Substitutions in a miniprotein designed against a C2 domain-containing protein

The target is a C2 domain-containing protein from Didymodactylos carnosus.

Target sequence: MFCLEKCKQERKTHSIIYTMGRLTVEVLEGRHLKNEDIGGEDDAYVELWLLDDQKDKQRTKVVNNSNNPKWKETLVFDLGGKKYDYLQVAVYDKDPVGQDHIGSAKVDLKNVYGSGESIEWITLAPGAGGTAINGLIHLKMKYEN

Starting binder sequence: QANSYESIDELFARMQKVSRYMEKLMKRYKKAGKGSKEAKLAAKMFAQAEREMEELQARMARHQ

Co-folded model of the target and the binder:
Amino acid sequence: MFCLEKCKQERKTHSIIYTMGRLTVEVLEGRHLKNEDIGGEDDAYVELWLLDDQKDKQRTKVVNNSNNPKWKETLVFDLGGKKYDYLQVAVYDKDPVGQDHIGSAKVDLKNVYGSGESIEWITLAPGAGGTAINGLIHLKMKYEN
Amino acid sequence: QANSYESIDELFARMQKVSRYMEKLMKRYKKAGKGSKEAKLAAKMFAQAEREMEELQARMARHQ
């Protein structure tokens, strides 16, 4: 009886986790990241978030001295039973005093929700407006319900 | 269309060329007199370049 109650609680907990949904994002690599510094390459990291207020923001480790970094790092987002339209992406160059923005993107999650998995090359822009292309990042995304 | 052998580096290079071309067209537009033939031509060429960029971006997103 005690064991059955414990098993039921654990199954209930696992069920709640799966019904809340989870987005797993593997940040594979960057390519052709814009370099603003003379004579040096970027010390790049990626920030990802779903919420407009960025309270769920997560970031990769820094890959030093490369405009084609390979992070191969996985970040996990609990969705809380919601399906957000976009994964928001910002890529930065870390320097001794702070950081410089390399580029940003909004990744449409429709395909990930539909197929459960998507692997995409994402084009980075400097921000709102403009025609400049500041590099690429390669993401592998998984959705678990 | 069926250009599945193009590498992401080659696609990126094409996107950069289109981006630089669009920037040049925007400068020509701003320099030309408002409503002039030169401004209208630059705007038409810019719209064509936008469509090419959209196609290249779609190919990039779906690249292997």

Every structure and binding effect here is computed rather than measured.

1. Does binding survive A61L intact? A61, in the binder's second helix, only grazes target residues I119, E120 and W121. Yes, predicted binding is essentially intact, and the starting design remains the baseline. The leucine rests against target E120, while binder F46 loses touch with target T131. There seems to be room for a larger side chain, but little reward for this one.

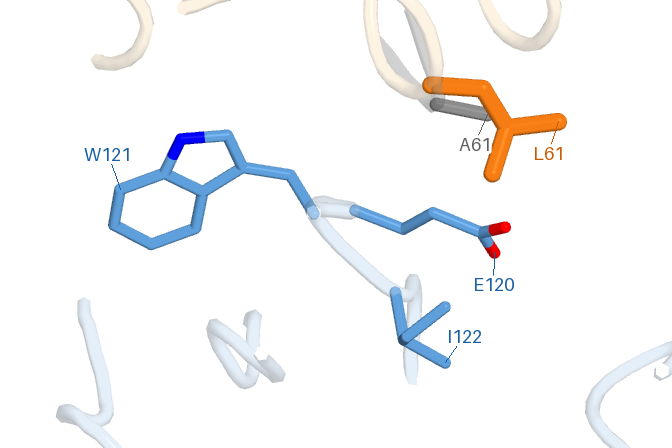
A61L near target E120, W121 and I122, with the old side chain in gray, the new one in orange and target residues in blue. These views use one predicted model apiece and draw its polar contacts as dashes; the discussion ignores those that don't recur across predictions.

2. What does F12Q do to complex formation? F12, in the first helix, lies against target H32, I133, G135 and L136. Complex formation is predicted to be strongly disfavoured, and the mutant has no reliable bound arrangement. A flexible, polar glutamine probably cannot cover this largely nonpolar patch as a broad aromatic ring does.

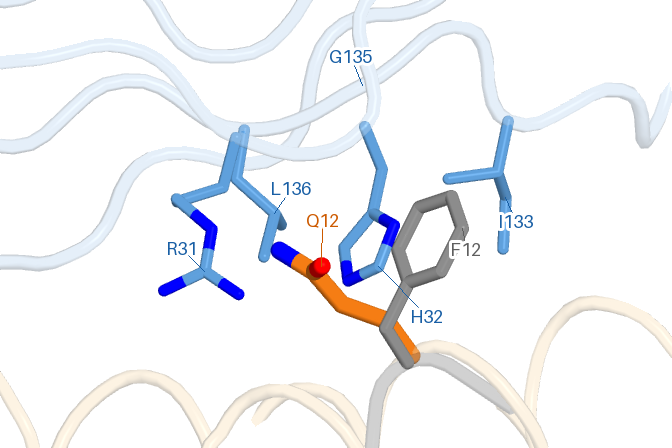
F12Q laid onto the baseline's pose, with target H32, I133, G135 and L136.

3. Can you tell whether D9P damages the interface? D9, in the first helix, forms a salt bridge with target R31 and a hydrogen bond to target H32. Yes, predicted binding suffers. Proline merely brushes H32 and makes neither bond. Losing the carboxylate is a likely cause, and proline may also disturb the helix.

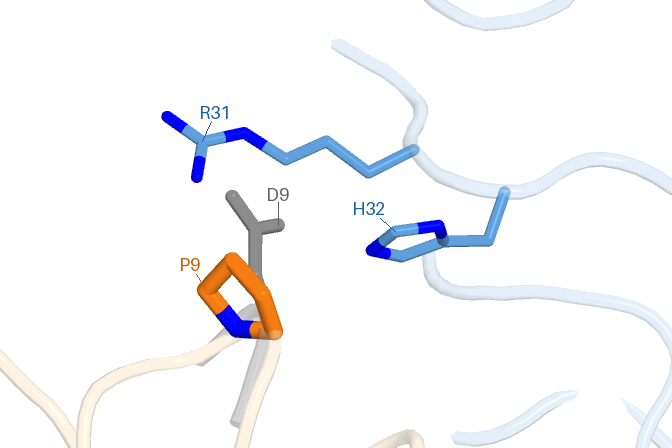
D9P beside target R31 and H32.

4. Is D9L with M22A an upgrade? D9 bonds to target R31 and H32, while M22, farther along the first helix, leans on target T131. No, it is predicted to be a severe downgrade, with no dependable placement on the target. Leucine cannot replace the aspartate's polar bonds and alanine offers little packing, though their shares of the loss cannot be separated.

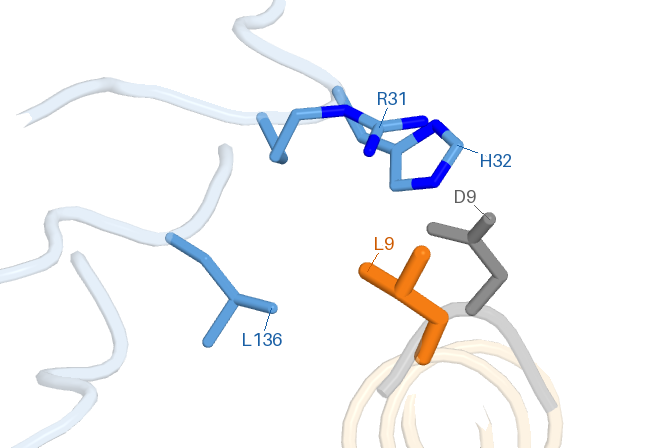
D9L with target R31, H32 and L136.

5. If K30Q were the only difference from the baseline, would binding remain the same? K30, in the first helix, has no lasting contact with the target. No, binding is predicted to increase, and this mutant becomes the baseline. The glutamine makes no lasting contact either, so the contacts do not explain the gain.

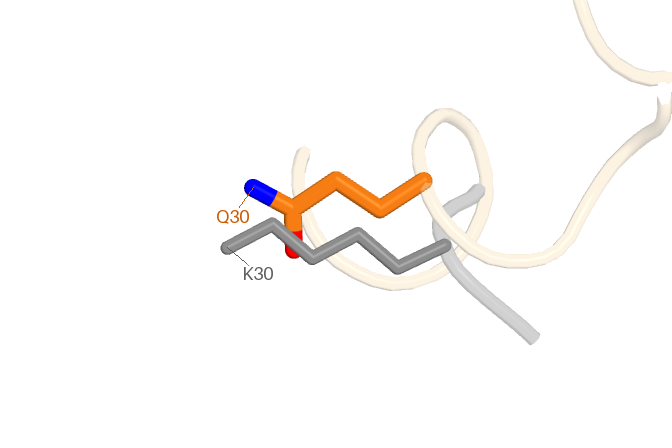
K30Q, with no target residue close enough to be drawn.

6. Does binding survive I8V and E23H together? Both are in the first helix, where I8 sits against target R31 and W121, and E23 skims target T131. Yes, predicted binding is about the same, and neither substitution is kept. Valine holds on to W121 but loses R31, and histidine makes no stable contact. The lost contacts appear dispensable.

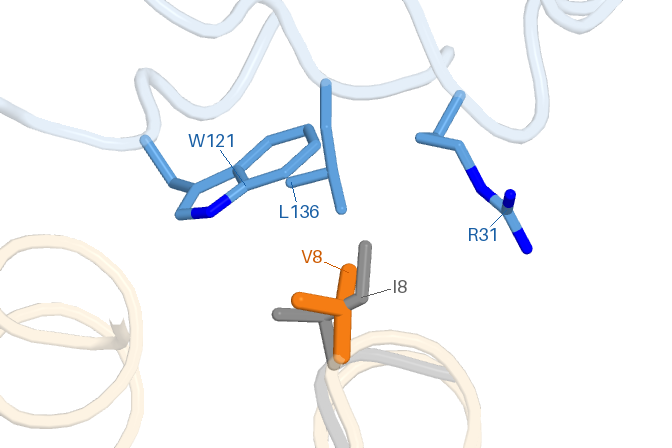
I8V with target R31, W121 and L136.

7. How does M15Q affect complex formation? In this baseline, M15 of the first helix rests on target T123. The substitution is predicted to leave complex formation about where it was, so the baseline stands. Glutamine hydrogen-bonds to T123 and lies against target I133. Binder I8 trades target R31 for L136, and binder M60 loses target W121, so gains and losses may cancel.

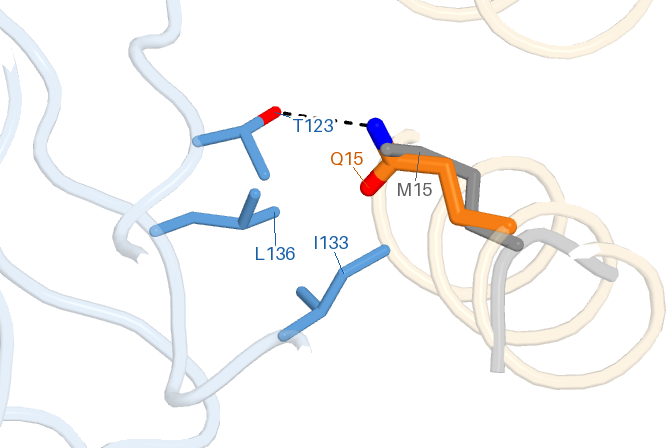
M15Q with target T123, I133 and L136.

8. Would you say S19L damages the interface? S19, in the first helix, hydrogen-bonds with target T131, including its backbone. Yes, binding is expected to suffer. Leucine reaches target I133, but the hydrogen bonding disappears, and binder M22 and F46 both come away from T131. A small polar side chain probably lets this target loop sit close against the binder.

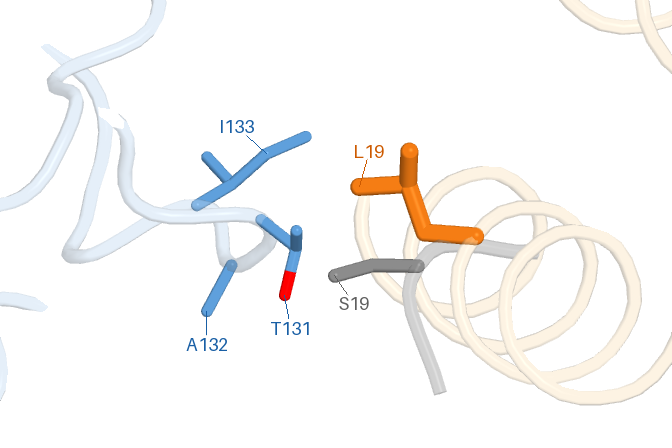
S19L beside target T131, A132 and I133.

9. Is I8V with M60Q an upgrade? I8 touches target R31 and W121, and M60, in the second helix, touches target W121 and L136. Yes, it is a predicted upgrade, and both substitutions enter the baseline. V8 retains only W121 and Q60 only L136, so added contact is not the explanation. The earlier mutant containing I8V changed little, which hints at M60Q, but neither is tested alone.

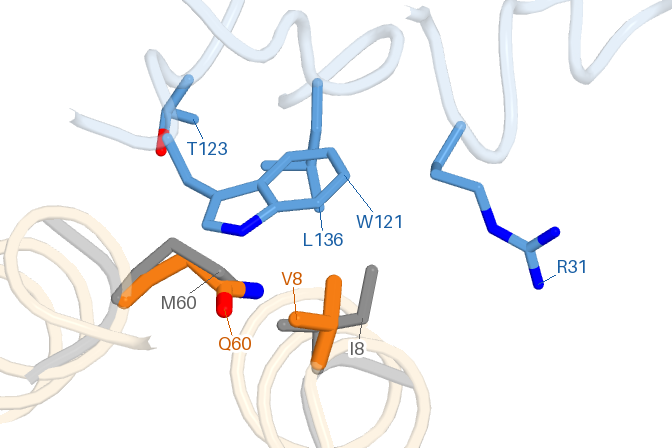
I8V and M60Q with target R31, W121, T123 and L136.

10. If F12Y and M15Q were the only differences from the baseline, would binding remain the same? F12 covers target H32, I133, G135 and L136, and M15 now touches target T123 and I133. No, predicted binding increases, and both are carried forward. Tyrosine keeps the ring's contacts and adds a hydrogen bond to the G135 backbone. Glutamine keeps the methionine's contacts and hydrogen-bonds to T123, and binder Q57 also settles against T123. Adding polar bonds without surrendering packing is a plausible reason. M15Q alone made little difference on an earlier baseline, suggesting that tyrosine matters, perhaps in partnership with it.

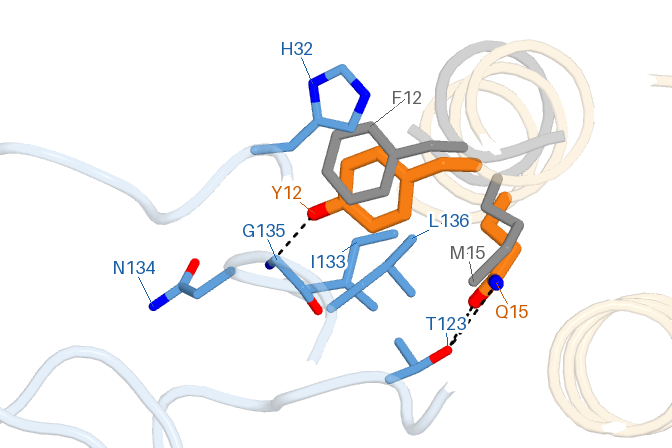
F12Y and M15Q with target H32, T123, I133, G135 and L136.

11. Does binding survive the reversions Y12F and Q60M intact? Y12 covers its patch and bonds to the backbone of target G135, while Q60 touches target L136. No, it weakens in the prediction, so Y12 and Q60 stay. Methionine regains target W121, but the G135 bond is gone, and binder Q15 and Q16 lose their packing against target T123 and I133, respectively. This fits a useful role for the tyrosine hydroxyl, although either reversion could contribute.

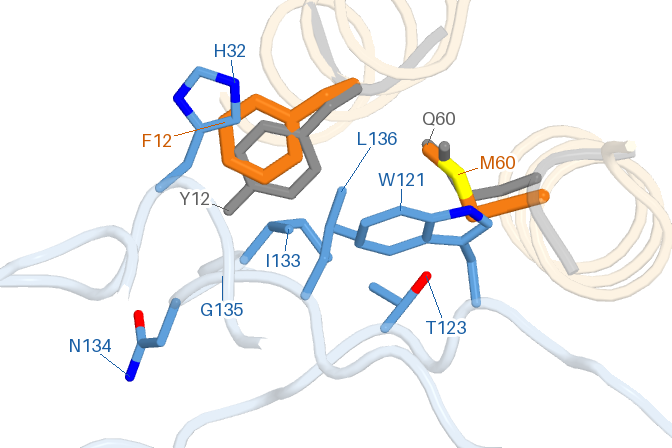
Y12F and Q60M with target H32, W121, I133, G135 and L136.

12. What do you predict for complex formation with Q57R? Q57, in the second helix, lies against target T123. Complex formation is predicted to be essentially unaffected, and the baseline keeps Q57. Arginine makes the same contact and finds no salt bridge, so its charge apparently adds nothing.

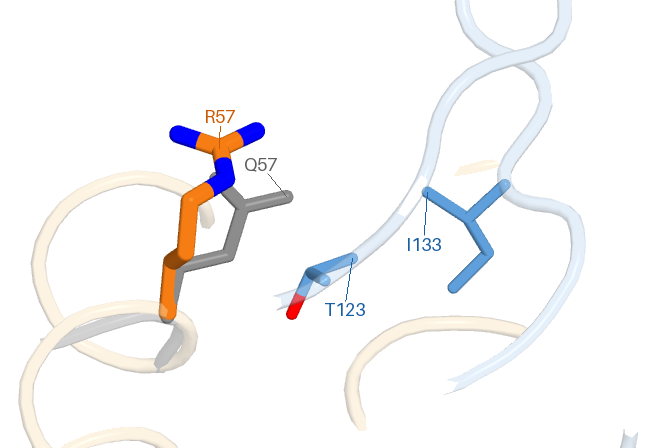
Q57R with target T123 and I133.

13. Can you tell whether D9E with Q16K damages the interface? D9 pairs with target R31 and H32, and Q16, in the first helix, rests on target I133. Yes, predicted binding suffers badly, and no convincing complex emerges. Glutamate keeps the charge but may be too long for the aspartate's bonding geometry, while lysine brings a charge beside nonpolar I133. Either or both could be responsible.

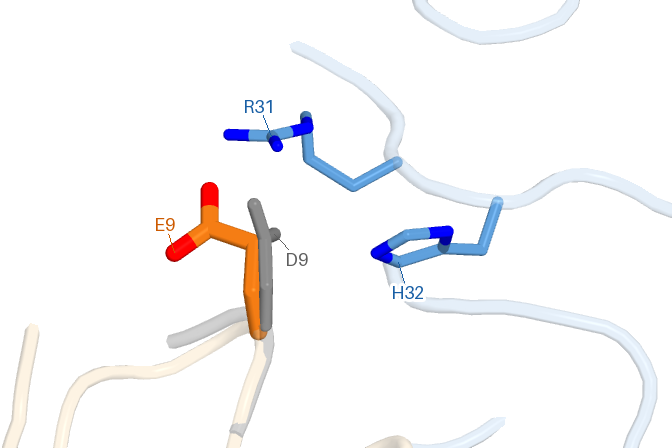
D9E laid onto the baseline's pose, with target R31 and H32.

14. Is Y12A with M22F an upgrade? Y12 spans target H32, I133, G135 and L136, and M22 meets target T131. No, the prediction is a steep downgrade, with no trustworthy bound position. Removing the ring probably leaves the patch uncovered, in keeping with F12Q, though the bulkier residue at position 22 may add to the harm.

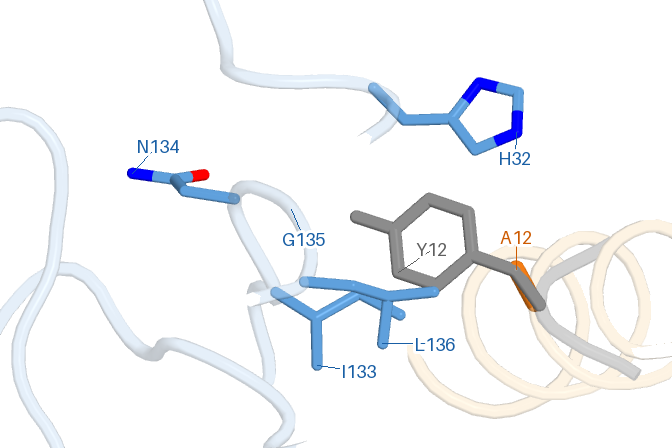
Y12A laid onto the baseline's pose, with target H32, I133, G135 and L136.

15. If E23L and A61F were the only differences from the baseline, would binding remain the same? E23 grazes target T131, and A61 now shares a backbone-to-backbone hydrogen bond with target W121. No, binding is predicted to decrease. L23 still only grazes T131, while F61 lies on target E120 and loses the backbone bond. Binder Q60 leaves target L136 for new bonds with W121 and T123, and binder Q15 and Q57 lose their packing on T123. The bulky ring may shift this end of the helix, although it is not tested alone.

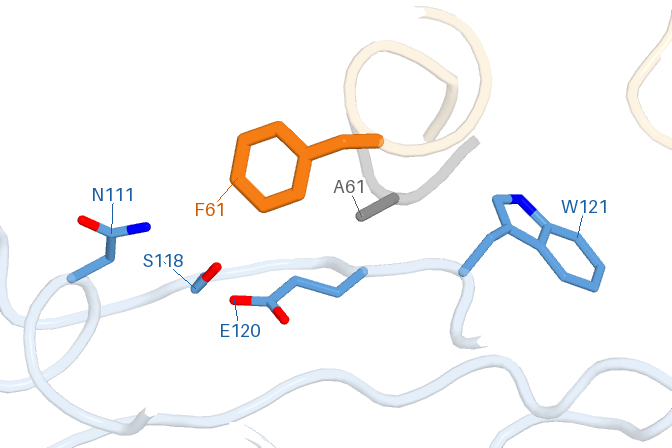
A61F with target N111, S118, E120 and W121.

16. Does binding survive Y12E and A61R together? Y12 covers the patch around target G135, and A61 bonds to the backbone of target W121. No, predicted binding weakens sharply, and the mutant cannot be placed with confidence. Glutamate puts a charge on a mostly nonpolar surface and, like glutamine and alanine, lacks a ring. That probably dominates, leaving the arginine's own effect unknown.

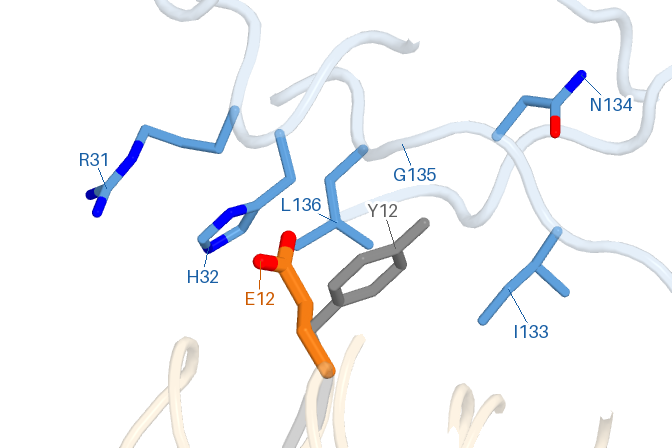
Y12E laid onto the baseline's pose, with target H32, I133, G135 and L136.

17. What happens to complex formation with Q16L and A61K? Q16 rests on target I133, and A61 has its backbone bond with target W121. Complex formation is predicted to be favoured, and both substitutions are kept. Leucine gives I133 a nonpolar partner. Lysine preserves the backbone bond and lies along target E120, where its positive charge may help, although no salt bridge appears. Both ideas are reasonable, but the credit cannot be divided.

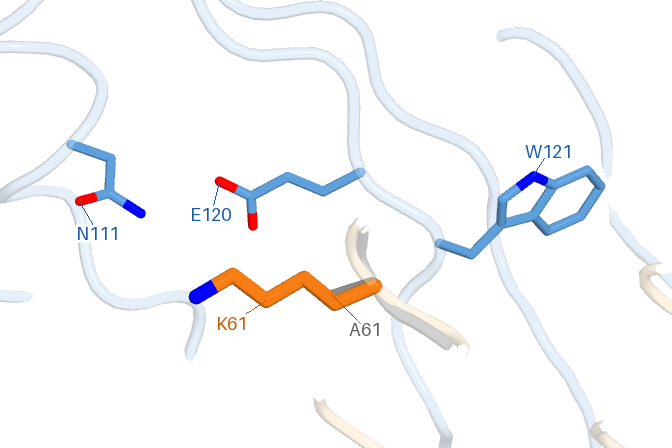
A61K with target N111, E120 and W121.

That mutant is the best design overall, with a confidently modelled interface and far better predicted binding than the start. It carries I8V, F12Y, M15Q, Q16L, K30Q, M60Q and A61K.

Final binder sequence: QANSYESVDELYARQLKVSRYMEKLMKRYQKAGKGSKEAKLAAKMFAQAEREMEELQARQKRHQ

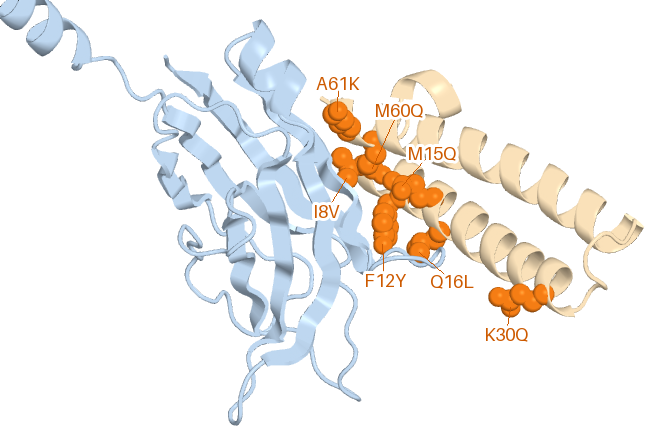
The whole final complex, with the target in pale blue, the binder in pale orange and side chains that differ from the start as orange spheres.

What, then, does this target want? Above all, the predictions favour an aromatic ring at binder position 12, covering target H32, I133, G135 and L136, preferably a tyrosine that also bonds to the G135 backbone. They favour aspartate at 9 for target R31 and H32, and a small hydrogen-bonding serine at 19 for the T131 loop, which binder M22 and F46 also touch.

Around these anchors, the best model has glutamine at 15 bonding to target T123, leucine at 16 on I133, valine at 8 on W121, glutamines at 57 and 60 on T123 and L136, and lysine at 61 along E120. Most of these choices arrive in pairs, so their individual worth is less certain.

The predictions argue against losing the ring at 12, replacing the aspartate at 9 or putting leucine at 19. More tentatively, they discourage lysine at 16, replacing the methionine at 22 and a bulky ring at 61.